# Editing a nanobody against a PepSY domain-containing protein

The target is a PepSY domain-containing protein from Alphaproteobacteria.

Target sequence: MSKPILIAAAFAMTTMASAPAFADEPGRGWISSARVTTMLAKRGYKVTKIEADDGHWEGEAARRGAQYEFHVDPHNGKVTKLERDRD

Starting nanobody, numbered sequentially along the chain: QVQLQESGGGLVQAGGSLRLSCTTSGFTSSIIVVSWFRQAPGEEREFVGAILIDIGSTYYADSVKGRFTISRDNAKNTFYLQMNSLKTEDTAVYYCAAGESFSPDGAREDRFDYWGQGTQVTVSS

This is the structural model for those sequences.
Amino acid sequence: MSKPILIAAAFAMTTMASAPAFADEPGRGWISSARVTTMLAKRGYKVTKIEADDGHWEGEAARRGAQYEFHVDPHNGKVTKLERDRD
Amino acid sequence: QVQLQESGGGLVQAGGSLRLSCTTSGFTSSIIVVSWFRQAPGEEREFVGAILIDIGSTYYADSVKGRFTISRDNAKNTFYLQMNSLKTEDTAVYYCAAGESFSPDGAREDRFDYWGQGTQVTVSS
């Protein structure tokens, strides 16, 4: 049993934890993305994508067959953008 | 038909309080925000505040923050604007409006597709 091999495989997955070149990392003291997702789900918005970008949580959510782009202030949890994708 | 009707305007002395109502009908599931605007004579229409319908978060212009409160009565399809500590500069026609999107720049009136006819508020000194 070779722990270095398992560590190398986990290391490859860990090095993939480097943020995508286009997404920021969450800042210190931010409300977690999981908490934002739960908050929006309670209000009928199913989050389909969420990432840290430009100092806020941003993503996409579905509600009643429509798609929305959202921003959430990560310090107080307020929704600061909710724009419907219109046909 | 989406319809909004403001009521509750009138004459009130400075320092007083007034509650406006916005009675709504025909809202579709695509409407996600209700907002209050006001327009004084000779001025452009200005944002007062907004509420995200399902989410419930409220937003206010700096000029009214701490004095005005927006709320909703789900059973009546009515939105309220509670105005406390009124000043003469609050004199205006007040409008409620509904929209299908909200953003930080969404304080602009061009983001709202549905409007009421307005109700006059006059604050005397």

None of these binders has been made or tested; all structures and binding outcomes are predictions.

## Trial 1

Carrying serine 30 to arginine, isoleucine 32 to valine, proline 104 to valine and aspartate 110 to glutamate, the binder roughly matches the starting design in predicted binding. The binder's Val104 gains a backbone hydrogen bond with target Thr80, but its Arg30 sits against the like charge of target Arg84, which loses a salt bridge to binder Glu100. Gain and loss may cancel. The starting design remains the incumbent.

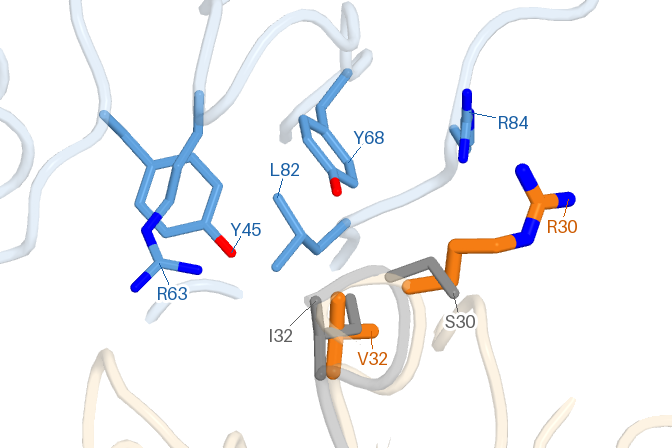
Isoleucine 32 to valine and serine 30 to arginine, old side chains gray and new orange, with target Tyr68, Leu82 and Arg84 in blue. These views use one predicted model apiece and draw its polar contacts as dashes; a bond that most other predictions lack is treated as absent in the text.

## Trial 2

Upon editing isoleucine 32 to valine, isoleucine 55 to leucine, proline 104 to valine and arginine 111 to glutamate, the complex is predicted to form less readily. The binder's Val32 and Leu55 keep the old packing partners, and Val104 again bonds to target Thr80. Reversing the charge at binder position 111 removes a salt bridge to target Glu83, a plausible cost.

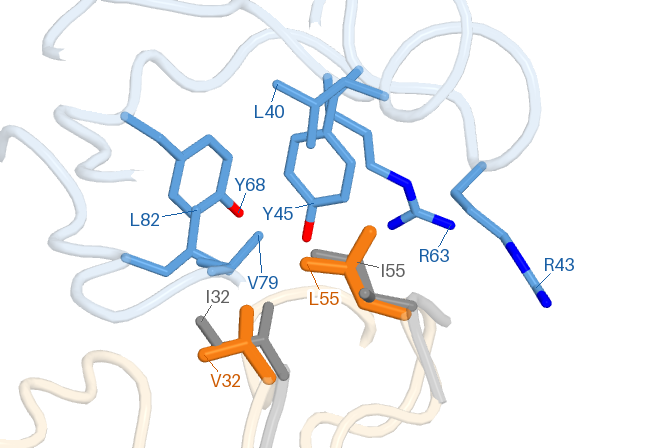
Isoleucine 55 to leucine and isoleucine 32 to valine, with target Tyr45, Tyr68, Val79 and Leu82.

## Trial 3

Computed scoring of proline 104 to valine alone places it far above the incumbent. In CDR3, proline rests against target Thr80 and Lys81; valine keeps the Thr80 contact and adds a hydrogen bond between the two backbones. Proline has no amide hydrogen to donate, which probably explains the gain. The accompanying edits in the earlier trials apparently masked this benefit. Val104 is carried forward.

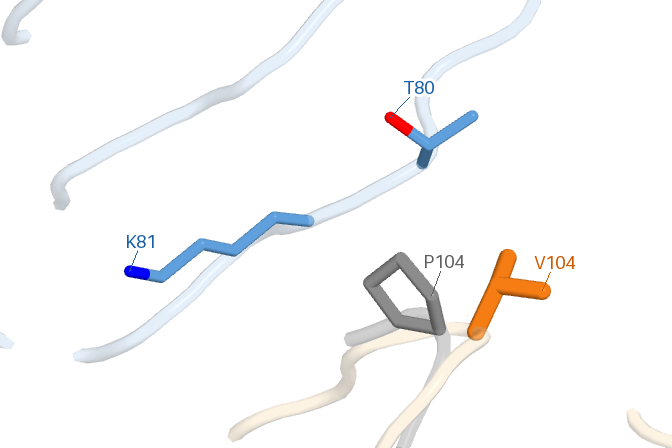
Proline 104 to valine, with target Thr80 and Lys81.

## Trial 4

In terms of predicted binding, serine 57 to aspartate, serine 101 to arginine, aspartate 105 to asparagine and alanine 107 to leucine make the binder superior to the incumbent. In CDR2, Asp57 stays against target Lys78 and adds a hydrogen bond to the backbone of target Val79. In CDR3, Arg101 gives up serine's bond to the target's Arg84 backbone but remains against its Glu83.

Both new charges complement their neighbors, which may help, while binder positions 105 and 107 make no lasting contact. No edit is isolated, and all four are kept.

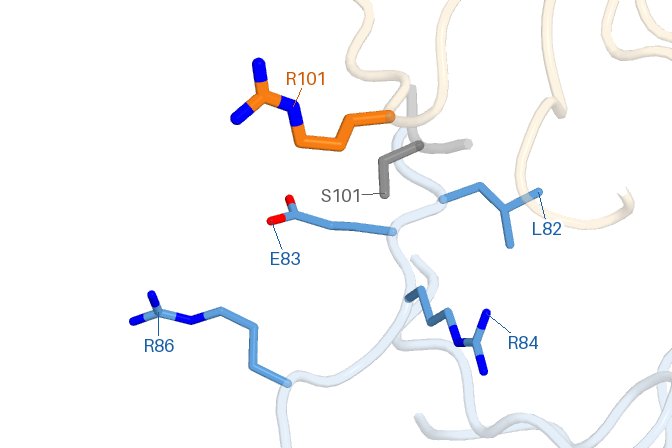
Serine 101 to arginine, with target Glu83 and Arg84.

## Trial 5

All told, the variant with serine 29 to valine, isoleucine 32 to tryptophan, aspartate 54 to asparagine and serine 103 to asparagine is predicted to bind far more weakly. The binder's neutral Asn54 still touches target Arg63 but loses the salt bridge. Its Trp32 reaches target Glu83 as well as Leu82 and may be too bulky there. Either change could contribute.

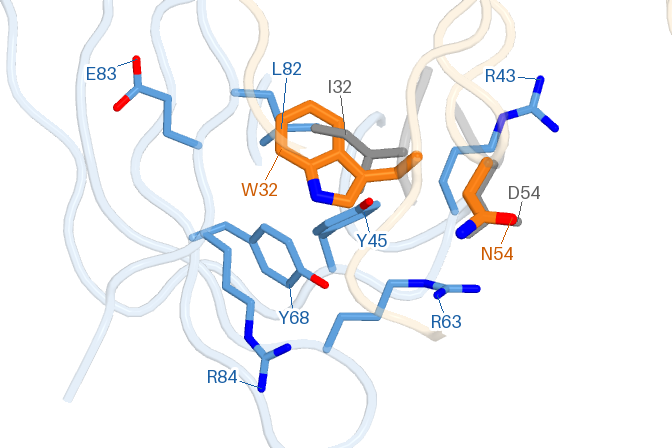
Isoleucine 32 to tryptophan and aspartate 54 to asparagine, with target Arg63, Leu82 and Glu83.

## Trial 6

Carrying isoleucine 55 to tryptophan, the binder forms a weaker modelled interaction than the incumbent. This CDR2 residue keeps its contacts with target Arg43, Tyr45 and Val79 and extends to Met39 and Leu40, while binder Asp54 stops leaning on target Arg63. Touching more of the target does not help here, perhaps because the large ring shifts the loop.

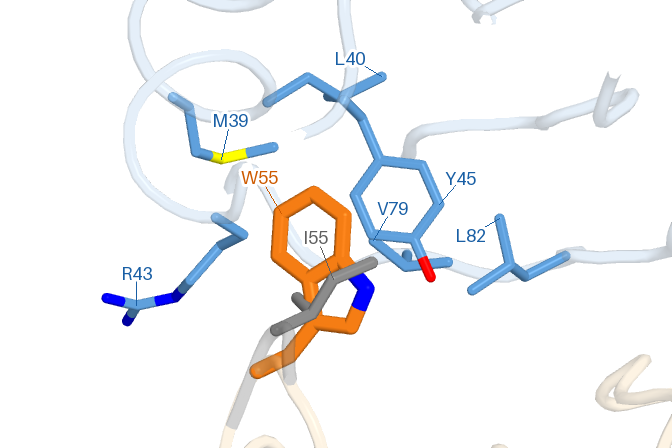
Isoleucine 55 to tryptophan, with target Met39, Leu40, Arg43, Tyr45 and Val79.

## Trial 7

Upon editing serine 30 to asparagine, isoleucine 32 to leucine, isoleucine 55 to glycine and aspartate 57 to serine, the complex is expected to form less readily. Lacking a side chain, binder Gly55 abandons the hydrophobic contact with target Tyr45 and Val79, and binder Ser57 loses hold of target Lys78 and Val79. These losses seem to outweigh gains such as a hydrogen bond from binder Asn30 to target Arg84.

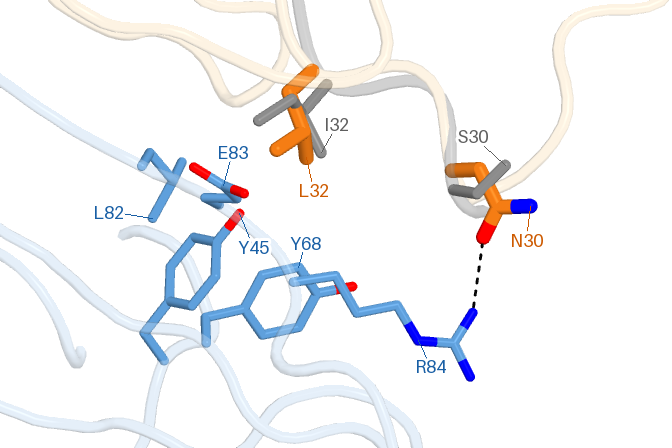
Isoleucine 32 to leucine and serine 30 to asparagine, with target Tyr68, Leu82 and Arg84.

## Trial 8

Computed scoring of serine 29 to aspartate, isoleucine 55 to leucine, aspartate 57 to asparagine and tyrosine 59 to asparagine places the variant below the incumbent. Binder Asp29 gains a salt bridge to target Arg64. However, both new asparagines give up packing against target Lys78 and hydrogen bonds to the target's Val79 backbone, suggesting that the CDR2 grip on this loop matters more.

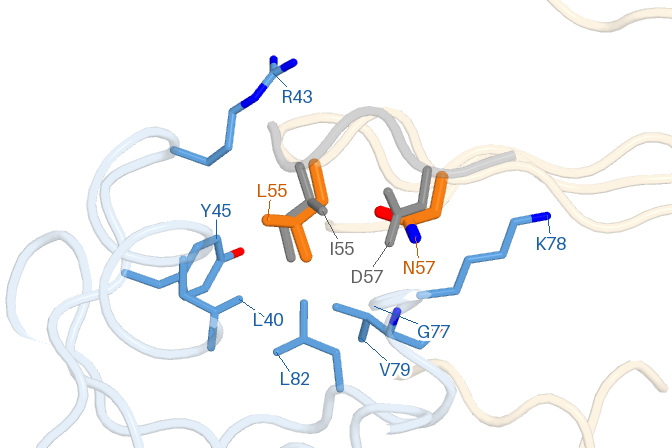
Isoleucine 55 to leucine and aspartate 57 to asparagine, with target Tyr45, Lys78 and Val79.

## Trial 9

In terms of predicted binding, serine 29 to leucine, isoleucine 32 to valine, glutamate 100 to arginine and serine 103 to aspartate make the binder superior to the incumbent. In CDR1, where serine only grazed the target, Leu29 lies against target Arg64 and bonds through its backbone to target Tyr68. Binder Val32 contacts target Tyr68 as well as Leu82, and binder Ser30 gains a hydrogen bond to target Arg84.

The two CDR3 edits make only glancing contact, so a better-seated CDR1 is a plausible but unproven cause. All four edits are carried forward.

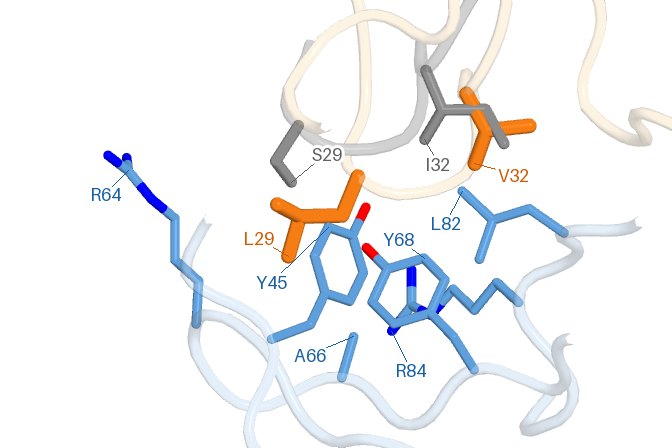
Serine 29 to leucine and isoleucine 32 to valine, with target Arg64, Tyr68 and Leu82.

## Trial 10

All told, the variant with serine 30 to histidine, tyrosine 59 to leucine, phenylalanine 102 to proline and valine 104 to leucine is predicted to bind far more weakly. It cannot be placed reliably on the target, so its contacts are unknown. In the incumbent, Phe102 lies against target Thr80 and Lys81 and pairs backbones with target Leu82. Proline could disrupt that pairing, though the other edits may share the blame.

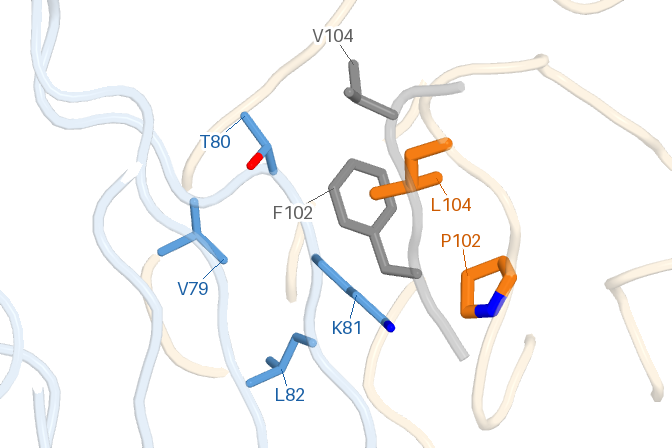
Phenylalanine 102 to proline and valine 104 to leucine, overlaid on the incumbent's pose, with target Thr80, Lys81 and Leu82.

## Trial 11

Carrying aspartate 54 to tryptophan, threonine 58 to aspartate, tyrosine 59 to glutamate and arginine 101 to histidine, the binder forms a far weaker modelled interaction than the incumbent. Its Trp54 and His101 forfeit salt bridges to target Arg63 and Glu83, respectively. Its Glu59 pairs with target Lys78 but loses tyrosine's packing and bond to target Val79. The new charge pair apparently cannot compensate.

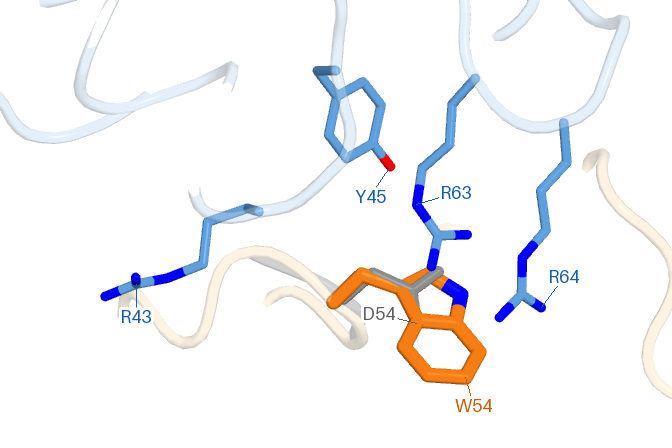
Aspartate 54 to tryptophan, with target Arg43, Tyr45 and Arg63.

## Trial 12

Upon editing leucine 29 to serine, isoleucine 53 to valine, glycine 99 to alanine and aspartate 110 to glutamate, the complex is predicted to form about as readily. Binder Ser29 keeps the backbone bond to target Tyr68 and replaces its neighbor Ser30 in bonding to target Arg84, so leucine appears dispensable. The other edited residues make no persistent contact. The incumbent stays.

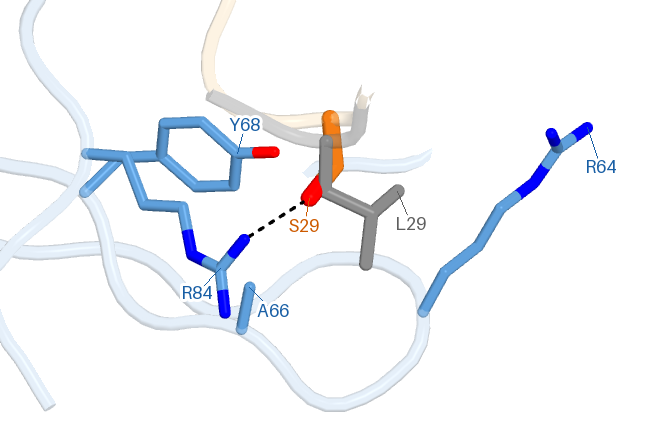
Leucine 29 to serine, with target Arg64, Tyr68 and Arg84.

## Trial 13

Computed scoring of tyrosine 59 to tryptophan places it about level with the incumbent. The larger ring stays on target Lys78 and reaches Thr80, but the hydrogen bond to the target's Val79 backbone disappears. The trade looks even, and the edit is not kept.

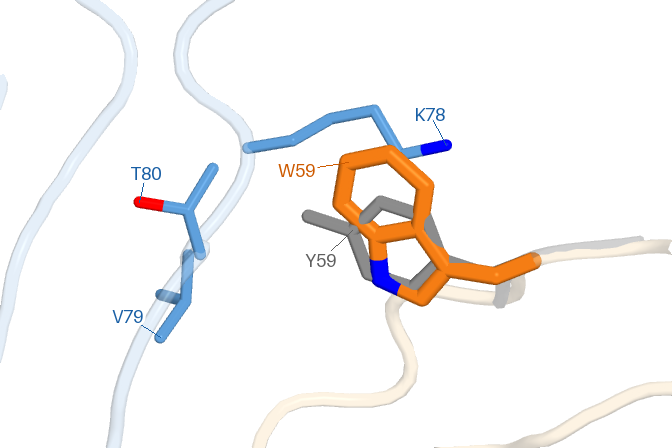
Tyrosine 59 to tryptophan, with target Lys78, Val79 and Thr80.

## Trial 14

In terms of predicted binding, leucine 52 to valine, aspartate 57 to glutamate, tyrosine 59 to tryptophan and arginine 101 to serine leave the binder on par with the incumbent. Its shorter Val52 loses target Val79, but Glu57 preserves the bond to that residue and adds packing. Binder Ser101 holds target Glu83 by a hydrogen bond instead of a salt bridge. These substitutes seem adequate, and the incumbent stands.

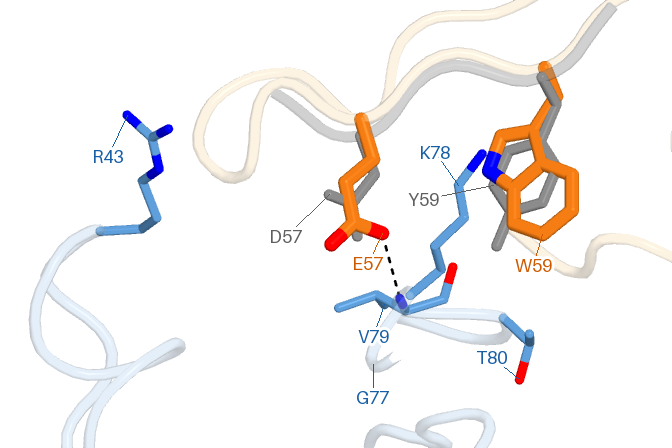
Aspartate 57 to glutamate and tyrosine 59 to tryptophan, with target Lys78, Val79 and Thr80.

## Trial 15

All told, the arginine 100 to glutamate variant is expected to bind about the same. Either side chain only brushes target Leu82, Glu83 and Arg84, which may explain why charge matters little. This reversal suggests that Arg100 contributes little to the gain in trial 9. The incumbent is unchanged.

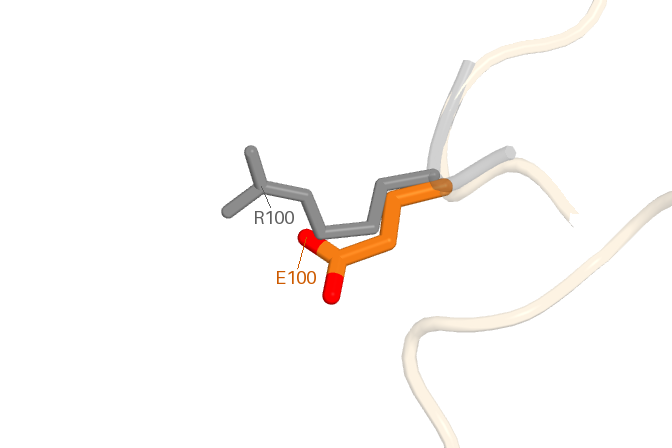
Arginine 100 to glutamate, with no target residue near enough to draw.

## Trial 16

Carrying serine 30 to glutamine, aspartate 54 to glutamine, aspartate 57 to glutamate and phenylalanine 102 to tyrosine, the binder forms a far weaker predicted interaction than the incumbent. Its Glu57 and Tyr102 preserve the old contacts. Binder Gln54 trades the salt bridge to target Arg63 for hydrogen bonds, while Gln30 and Thr58 lose their bonds to target Arg84 and Lys78, respectively. The missing charge is again a suspect, though not isolated.

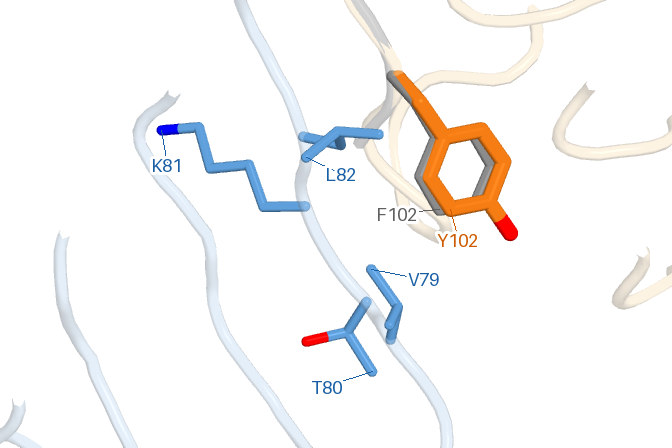
Phenylalanine 102 to tyrosine, with target Thr80, Lys81 and Leu82.

## What the target wants

The best design comes from trial 9 and combines the edits of trials 3, 4 and 9. It is predicted to bind far better than the start, with a confidently modelled interface.

Final sequence: QVQLQESGGGLVQAGGSLRLSCTTSGFTLSIVVVSWFRQAPGEEREFVGAILIDIGDTYYADSVKGRFTISRDNAKNTFYLQMNSLKTEDTAVYYCAAGRRFDVNGLREDRFDYWGQGTQVTVSS

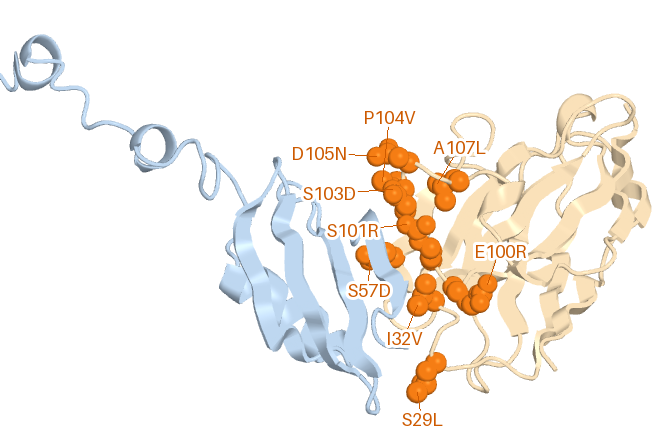
The final complex, target pale blue and binder pale orange, with side chains that differ from the start as orange spheres.

The predictions favor a CDR3 whose backbone pairs with the target strand from Thr80 to Leu82, through binder Phe102 and Val104. Valine in place of proline at 104 is the only gain traced to a single edit. Nearby, binder position 101 appears to accept arginine or serine against target Glu83.

In CDR2, they favor Asp54 facing target Arg63, a medium hydrophobic residue such as Ile55 against target Tyr45 and Val79, and an acid at 57 and an aromatic ring at 59 beside target Lys78. In CDR1, a compact hydrophobic residue at 32 suits target Tyr68 and Leu82. Binder positions 29 and 100 are more tolerant.

The predictions argue against proline in the pairing stretch of CDR3, tryptophan at 55 and probably glycine there too. They also discourage replacing Asp54: every variant that does so fares far worse, although always alongside other edits.